# Antibody Fv changes at the surface of a Cytophagales DUF302 protein

The starting design was an antibody Fv modelled against the helices of a DUF302 domain-containing protein from Cytophagales.

Target: MTFYSRKLKMPFEEVLNKVIQNLTQQGFTVIHMLDLRDIFQNRPGVELRNYKILGVYNPGLAYRAITLAPHIGIMLPCNVVIQESENGEVDISAINPLETIAPDQQTPALEDIAQETGIRLRASVDFIARASRQPGLAGSTIP

Starting design: VH: EVKLLESGPGLVQPSQTLSLTCTVSGFSLTEYGVSWVRQPPGKGLEWIAAIWFDGDEEYNSALKSRLSINRDTSKSQVFLKMNSLQTEDTAIYFCTRGNEVSVLDYWGPGTMVTVSS VL: DIQMTQSPPSLSASLGDKVTITCQASQDIYKLLAWYQQKPGKAPRQLIRYASKLNLGTPSRFSGSGSGRDFSFSISNVASEDIASYYCLQSLGLITFGAGTKLEIK

Predicted starting complex, target first:
Amino acid sequence: MTFYSRKLKMPFEEVLNKVIQNLTQQGFTVIHMLDLRDIFQNRPGVELRNYKILGVYNPGLAYRAITLAPHIGIMLPCNVVIQESENGEVDISAINPLETIAPDQQTPALEDIAQETGIRLRASVDFIARASRQPGLAGSTIP
Amino acid sequence: EVKLLESGPGLVQPSQTLSLTCTVSGFSLTEYGVSWVRQPPGKGLEWIAAIWFDGDEEYNSALKSRLSINRDTSKSQVFLKMNSLQTEDTAIYFCTRGNEVSVLDYWGPGTMVTVSS
Amino acid sequence: DIQMTQSPPSLSASLGDKVTITCQASQDIYKLLAWYQQKPGKAPRQLIRYASKLNLGTPSRFSGSGSGRDFSFSISNVASEDIASYYCLQSLGLITFGAGTKLEIK
Repeated sequence: MTFYSRKLKMPFEEVLNKVIQNLTQQGFTVIHMLDLRDIFQNRPGVELRNYKILGVYNPGLAYRAITLAPHIGIMLPCNVVIQESENGEVDISAINPLETIAPDQQTPALEDIAQETGIRLRASVDFIARASRQPGLAGSTIP
Repeated sequence: EVKLLESGPGLVQPSQTLSLTCTVSGFSLTEYGVSWVRQPPGKGLEWIAAIWFDGDEEYNSALKSRLSINRDTSKSQVFLKMNSLQTEDTAIYFCTRGNEVSVLDYWGPGTMVTVSS
Repeated sequence: DIQMTQSPPSLSASLGDKVTITCQASQDIYKLLAWYQQKPGKAPRQLIRYASKLNLGTPSRFSGSGSGRDFSFSISNVASEDIASYYCLQSLGLITFGAGTKLEIK
């Protein structure tokens, strides 16, 4: 699959805040956020569910990717999408960079960078549902 | 050819400060970070500190209060200081290279540090 | 911090045996695990990265597998030059090593 996805029964703003926190912990910087509902709300007759696109990158991984593949900057902001879903759930998804490398650009070094990036994006999504401020203590009484 | 070489005092006394230098060649400290890893005699490997390509520093949680790491990129050198030495700090100290994808891929030969009164 | 539980602590094998070493992480580390060989009196050498990818120059008799929390490292056709201590390392969080496994040839 070209992306990782999770659906969460959690308020939209809580998902947004937690994913940004987790991305930072995984070494990513959020470069931009596109709020598509706000963008479309200024057009008569157009309504969109809450839908935000985060552009993120890891500076070290990005630097190494550019060194290996000068045109990789086309792909460098990795997109993370946060959107309202059916039944009040929030869908969060992130690109899987390993499956986006063109066949003629597949080298072990570039594959390692893509794998590292993809794993850390996936970890940032997966950990939203965890009690991330609680060290993984056995016997915690968190409700 | 990638090389790392540790230098240090060999024998130090308890309560003193350890100063280690890692001199590197064959790569730039602005492209790769350097970690310090120690190994007490007959025991396993323990990662203790790193300074990454952008100057960001990381420390072993148990040792953080006693450690500082610095670099001079123009001299290709990384420096480790450890305060308040104890006999349990006796170990071989290695410096080793890494970045986000190449984790500890080249190692120096190590330098023995003995903490004894 | 992420702890790595490595077993066994030591292991004795005959030439030509297959041996297996395991590491368990205290949390999901995906495939961010590497295996190191340290021959007596030498610095460690990375053999395997991303749990199963052999580094250049690593003999094909070495292999690694696993993801998540449970990982295995195997040597098929153990040779005398494989006398060493072996360590796993995780890099998802602050770098931590397993306690090591000493391989001896009987």

Nothing was tested at the bench, so all structures and binding effects here are computed. Numbering runs sequentially along each chain.

Heavy-chain E31, F53, N99 and E100 gathered around target G60, L61 and R64. Heavy-chain V101 and light-chain Y30, L32, R49, Y50, K53, S91 and L92 lined the target helix from D112 to D126. Each mutant was compared with the parent sequence, the best design up to that point.

## Heavy-chain N99H; light-chain D28E, Y30S

Predicted affinity following these changes turned out far lower, and the mutant could not be placed reliably. Light-chain Y30 had covered target I119, R122 and A123 and hydrogen-bonded to D126, a span that serine probably cannot match. Heavy-chain N99 had rested against target R64, so the loss could have had several sources.

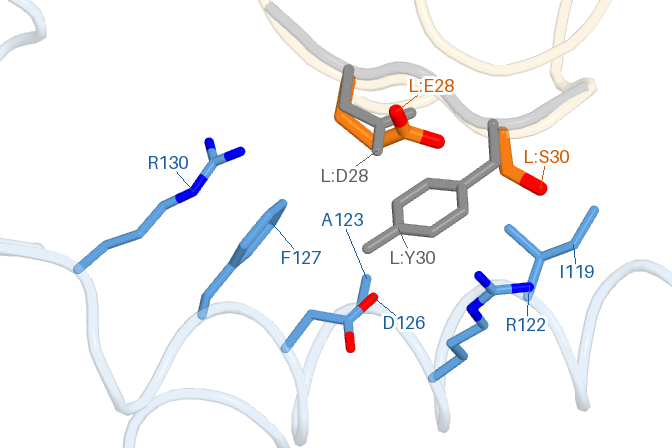
Light-chain Y30S and D28E overlaid on the parent pose near target I119, D126 and R130, with old side chains gray, new ones orange and target residues blue. Throughout, dashed lines are the polar contacts of just the one model drawn; a bond that most other predictions lack is treated as absent in the text.

## Heavy-chain W52D, E58Y; light-chain S91R

Modelled binding, given these changes, rose. Light-chain R91 kept the serine's backbone hydrogen bond to target R120 and added a salt bridge to E116, plausibly outweighing repulsion from R120. Neither heavy-chain position held a stable contact before or after, though an indirect contribution remained possible. This mutant became the parent sequence.

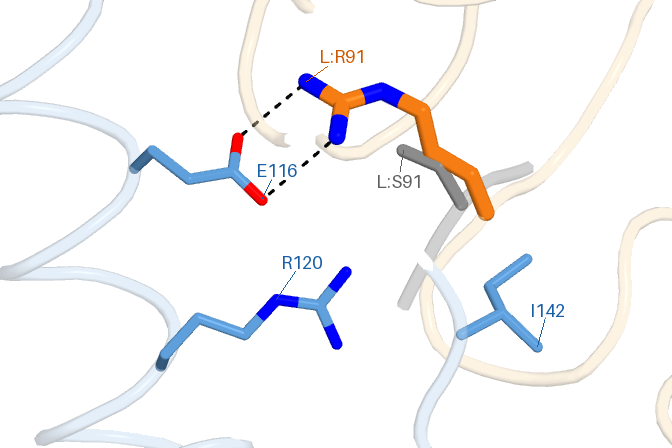
Light-chain S91R beside target E116 and R120.

## Heavy-chain E100F; light-chain I29V, L92G

This mutant was predicted to lose affinity. Heavy-chain E100 had paired with target R64 and lain against G60 and L61, whereas the phenylalanine only grazed E116. The Fv shifted, and heavy-chain F53 and N99 left target G60 and R64. Light-chain position 92 also lost its backbone hydrogen bond to target R120, and V29 and G92 merely brushed R130.

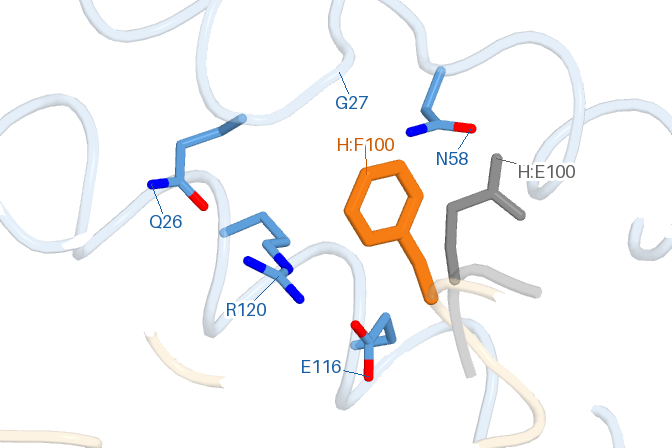
Heavy-chain E100F near target E116 and R120, with the parent overlaid on the new pose.

## Heavy-chain F53L; light-chain K53P, L92V

Computed affinity came out lower. Proline could supply neither light-chain K53's salt bridge to target D112 nor its hydrogen bond to Q115, and heavy-chain L53 lost the phenylalanine's contact with G60. In a shifted pose, light-chain V92 reached target L137, but both it and R91 lacked the earlier backbone bonds to R120.

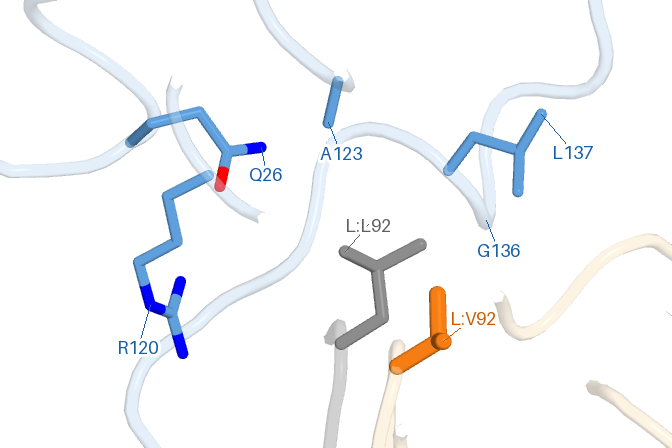
Light-chain L92V among target R120, G136 and L137.

## Heavy-chain N99G; light-chain L32E, Y50P

Predicted binding dropped steeply. Light-chain Y50 had lain along target D112, Q115, E116 and I119, hydrogen-bonding to E116 and the D112 backbone. Proline removed that ring, while light-chain L32E put a charge where leucine had met hydrophobic target I119. The Fv adopted another pose altogether, with light-chain E32 at target P11 and E13 and heavy-chain G99 unengaged.

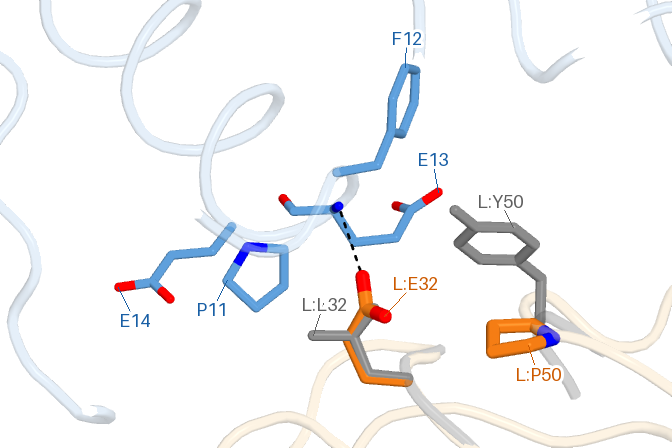
Light-chain L32E and Y50P with target P11 and E13, the parent overlaid on the new pose.

## Light-chain Y50L, K53S, G93T

The mutant was expected to give up affinity. Light-chain L50, with no hydroxyl, made only glancing contacts where the tyrosine had hydrogen-bonded. The short, neutral S53 lost the lysine's links to target D112 and Q115. Light-chain T93 added just a faint touch on target Q26, apparently too little to compensate.

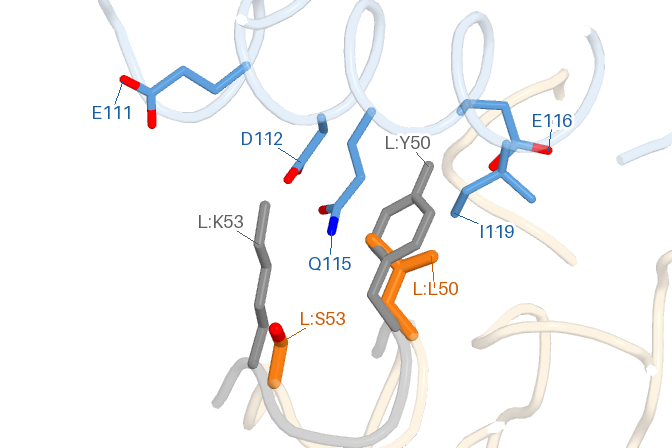
Light-chain Y50L and K53S facing target D112, Q115 and E116.

## Heavy-chain E100T, V101T; light-chain R49P

Modelled affinity turned out much lower. Two salt bridges disappeared: heavy-chain E100 to target R64, and the framework residue light-chain R49 to target D112. As the Fv shifted, heavy-chain T101 left the D112 helix for target L61 and R64, and T100 made a backbone bond to R120. These contacts seemed a poor substitute.

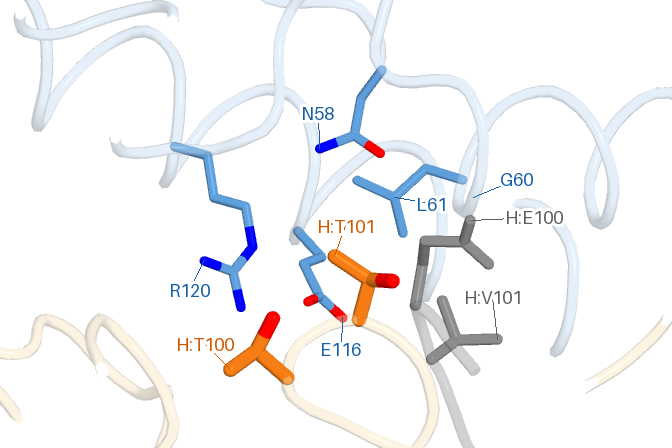
Heavy-chain V101T and E100T near target L61 and R120, with the parent overlaid on the new pose.

## Light-chain Y30L, Y50H, I95Y

Computed binding fell. Light-chain L30 stayed against target I119 and A123 but could not hydrogen-bond to D126. Light-chain H50 kept the bond to target E116 yet lost D112, perhaps because histidine is shorter than tyrosine. The pose moved, and light-chain Y95 met the target loop at Q134 and P135, without a net benefit.

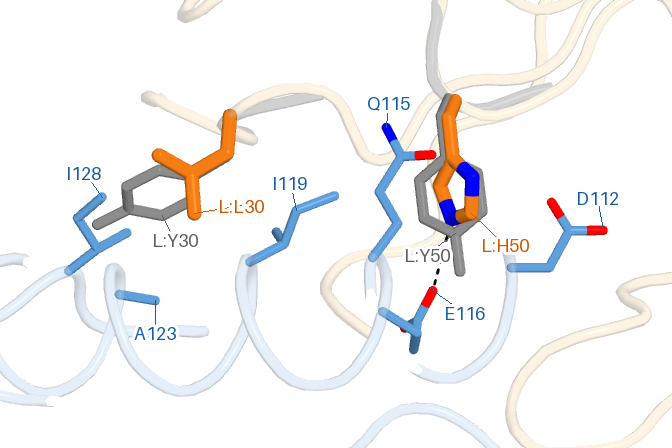
Light-chain Y50H and Y30L along target E116, I119 and A123, with the parent overlaid on the new pose.

## Light-chain Y30I, Y50D, R91T

This mutant was predicted to lose much of its affinity, and no dependable pose emerged. Both light-chain tyrosines were gone, along with the arginine that had paired with target E116. In the parent's orientation, light-chain D50 would also have faced acidic target D112 and E116, a likely source of repulsion.

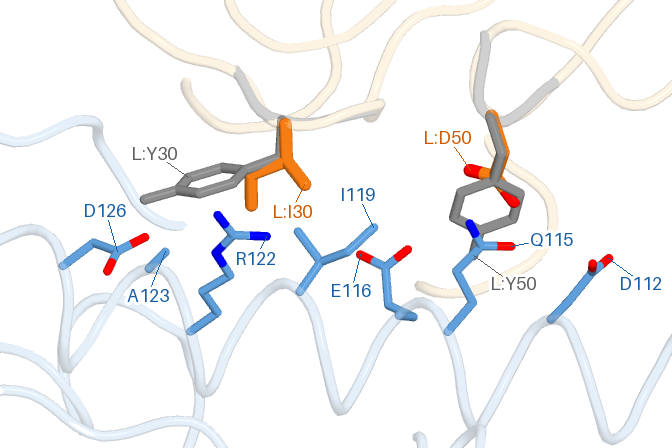
Light-chain Y30I and Y50D overlaid on the parent pose beside target D112, E116, I119 and D126.

## Heavy-chain F53L; light-chain K31R, Y50Q

Predicted affinity ended up far lower, in a shifted pose. Light-chain Q50 only skimmed target D112, Q115 and E116, suggesting that a polar group could not stand in for the ring. Heavy-chain L53 again lost target G60, and light-chain R31 lacked even the lysine's faint contacts.

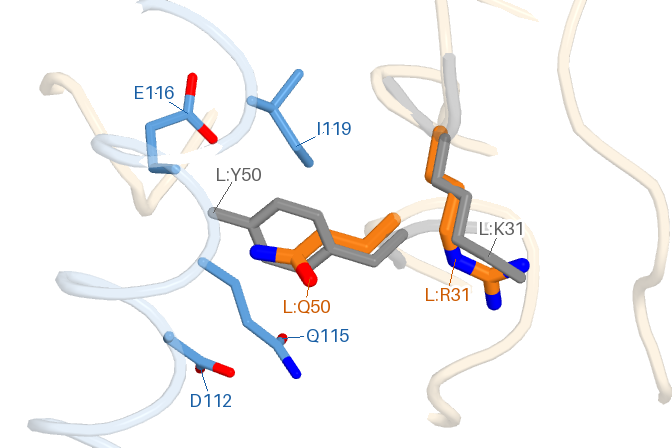
Light-chain Y50Q and K31R near target D112, Q115, E116 and I119.

## Light-chain K31R, Y50V, L94T

Modelled binding dropped, and the Fv moved. Light-chain V50, small and nonpolar, retained only a trace of contact with target Q115 in place of the tyrosine's broad footprint and hydrogen bonds. Light-chain R31 and T94 stayed marginal, brushing target Q115 and the Q134–P135 loop segment, respectively.

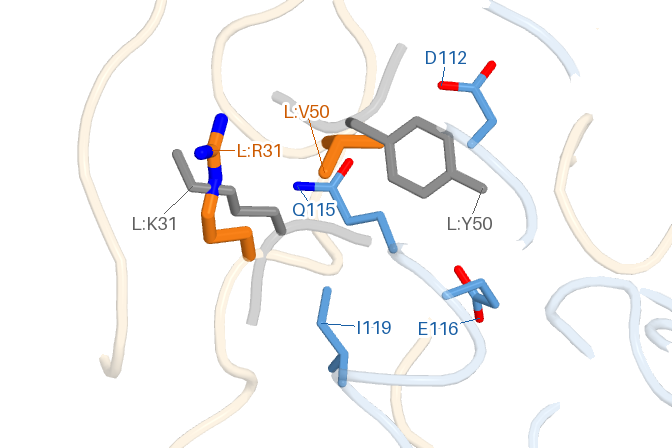
Light-chain Y50V and K31R opposite target Q115, E116 and I119.

## Heavy-chain E31I, V101G; light-chain L92S

The mutant was expected to lose affinity heavily, and its placement was uncertain. Glycine removed the heavy-chain V101 side chain that had nestled against target D112, I113 and E116, and may have loosened the loop. Heavy-chain E31 and light-chain L92 had made backbone bonds to target R64 and R120, so their part was harder to judge.

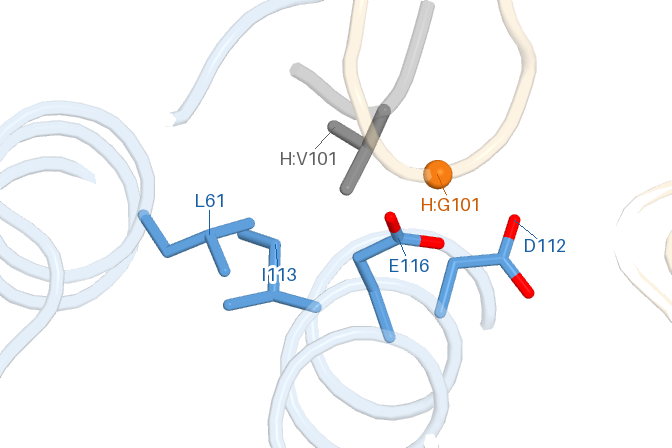
Heavy-chain V101G beside target D112, I113 and E116.

## Light-chain D28Y, L92I, L94N

Computed affinity turned out lower. Light-chain D28 had formed a salt bridge with target R130 in this parent, and tyrosine kept the contact without the charge pairing. Light-chain I92 lost the backbone bond to target R120, possibly through an altered loop shape. Position 94 remained out of stable contact.

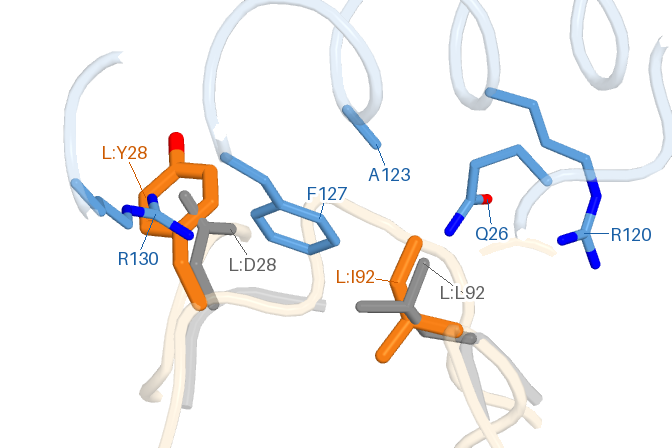
Light-chain L92I and D28Y near target R120, A123 and R130.

## Heavy-chain N99D, E100F; light-chain I29V

Predicted binding rose. In a shifted pose, heavy-chain F100 traded the glutamate's salt bridge with target R64 for hydrophobic contact with L137 and a backbone bond to R120. Heavy-chain E31, Y32 and F53 settled against target Y63, R64 and P59, while heavy-chain D99 and light-chain V29 held no lasting contacts.

Heavy-chain E100F and light-chain I29V had earlier fared worse alongside light-chain L92G. The difference could have come from adding heavy-chain N99D, keeping light-chain L92, or both. This mutant became the parent sequence.

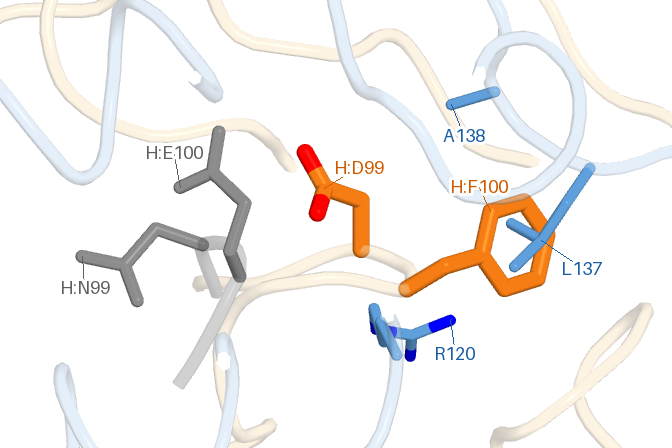
Heavy-chain E100F and N99D with target R120, L137 and A138, the parent overlaid on the new pose.

## Heavy-chain S102R; light-chain L32Y, G93L

This mutant was predicted to lose a great deal of affinity, with no trustworthy pose. Light-chain L32 had fitted against target I119 and R120, where tyrosine may have been too bulky. The other changes also added bulk, and heavy-chain R102 introduced a positive charge near target R64.

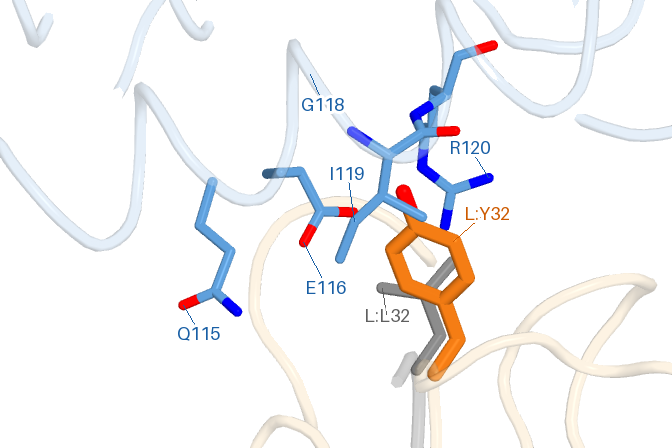
Light-chain L32Y overlaid on the parent pose at target I119 and R120.

## Heavy-chain E31L; light-chain L32Y, L92G

Modelled affinity came out far lower, and the Fv could not be positioned with confidence. The recurrence of light-chain L32Y supported crowding at target I119 and R120 without proving it. Heavy-chain E31 had lain against target Y63, and light-chain L92, though only lightly engaged, may have helped shape its loop.

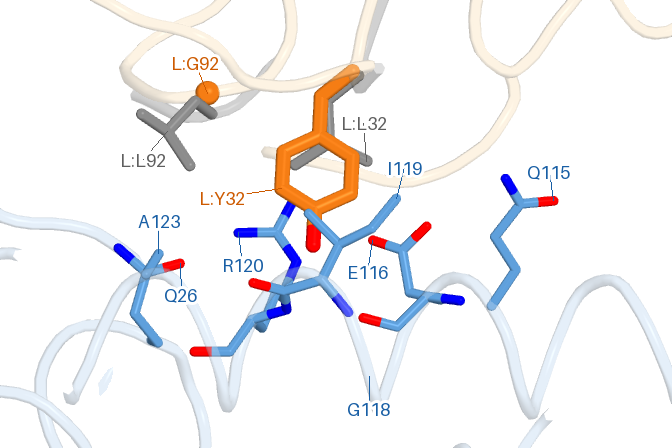
Light-chain L32Y and L92G overlaid on the parent pose near target Q26, I119 and R120.

## The final design and the target's preferences

The best design carried heavy-chain W52D, E58Y, N99D and E100F with light-chain I29V and S91R. Its interface was modelled with confidence, and it was predicted to bind better than the start.

Final design: VH: EVKLLESGPGLVQPSQTLSLTCTVSGFSLTEYGVSWVRQPPGKGLEWIAAIDFDGDEYYNSALKSRLSINRDTSKSQVFLKMNSLQTEDTAIYFCTRGDFVSVLDYWGPGTMVTVSS VL: DIQMTQSPPSLSASLGDKVTITCQASQDVYKLLAWYQQKPGKAPRQLIRYASKLNLGTPSRFSGSGSGRDFSFSISNVASEDIASYYCLQRLGLITFGAGTKLEIK

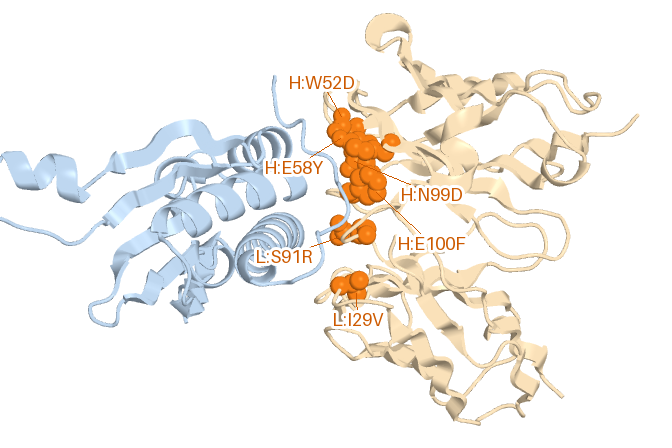
The whole final complex, with the target pale blue, the binder pale orange and side chains that differ from the start as orange spheres.

Because changes always came in groups, preferences at single positions are inferences. The predictions favored tyrosines at light-chain 30 and 50, combining broad contact around target I119 with hydrogen bonds to D126 and E116. They favored positive side chains at light-chain 49, 53 and 91 opposite target D112 and E116, and leucine at light-chain 32 against I119 and R120.

In the heavy chain, the favored arrangement had a compact hydrophobic V101 against target R120 and aromatics on either flank: Y32 and F53 at target R64, P59 and G60, and Y58 and F100 at L137. The salt bridge to R64 was dispensable in that setting.

The predictions argued against replacing either light-chain tyrosine, removing the charges facing target D112, putting bulk or charge at light-chain 32, or losing the leucine at light-chain 92.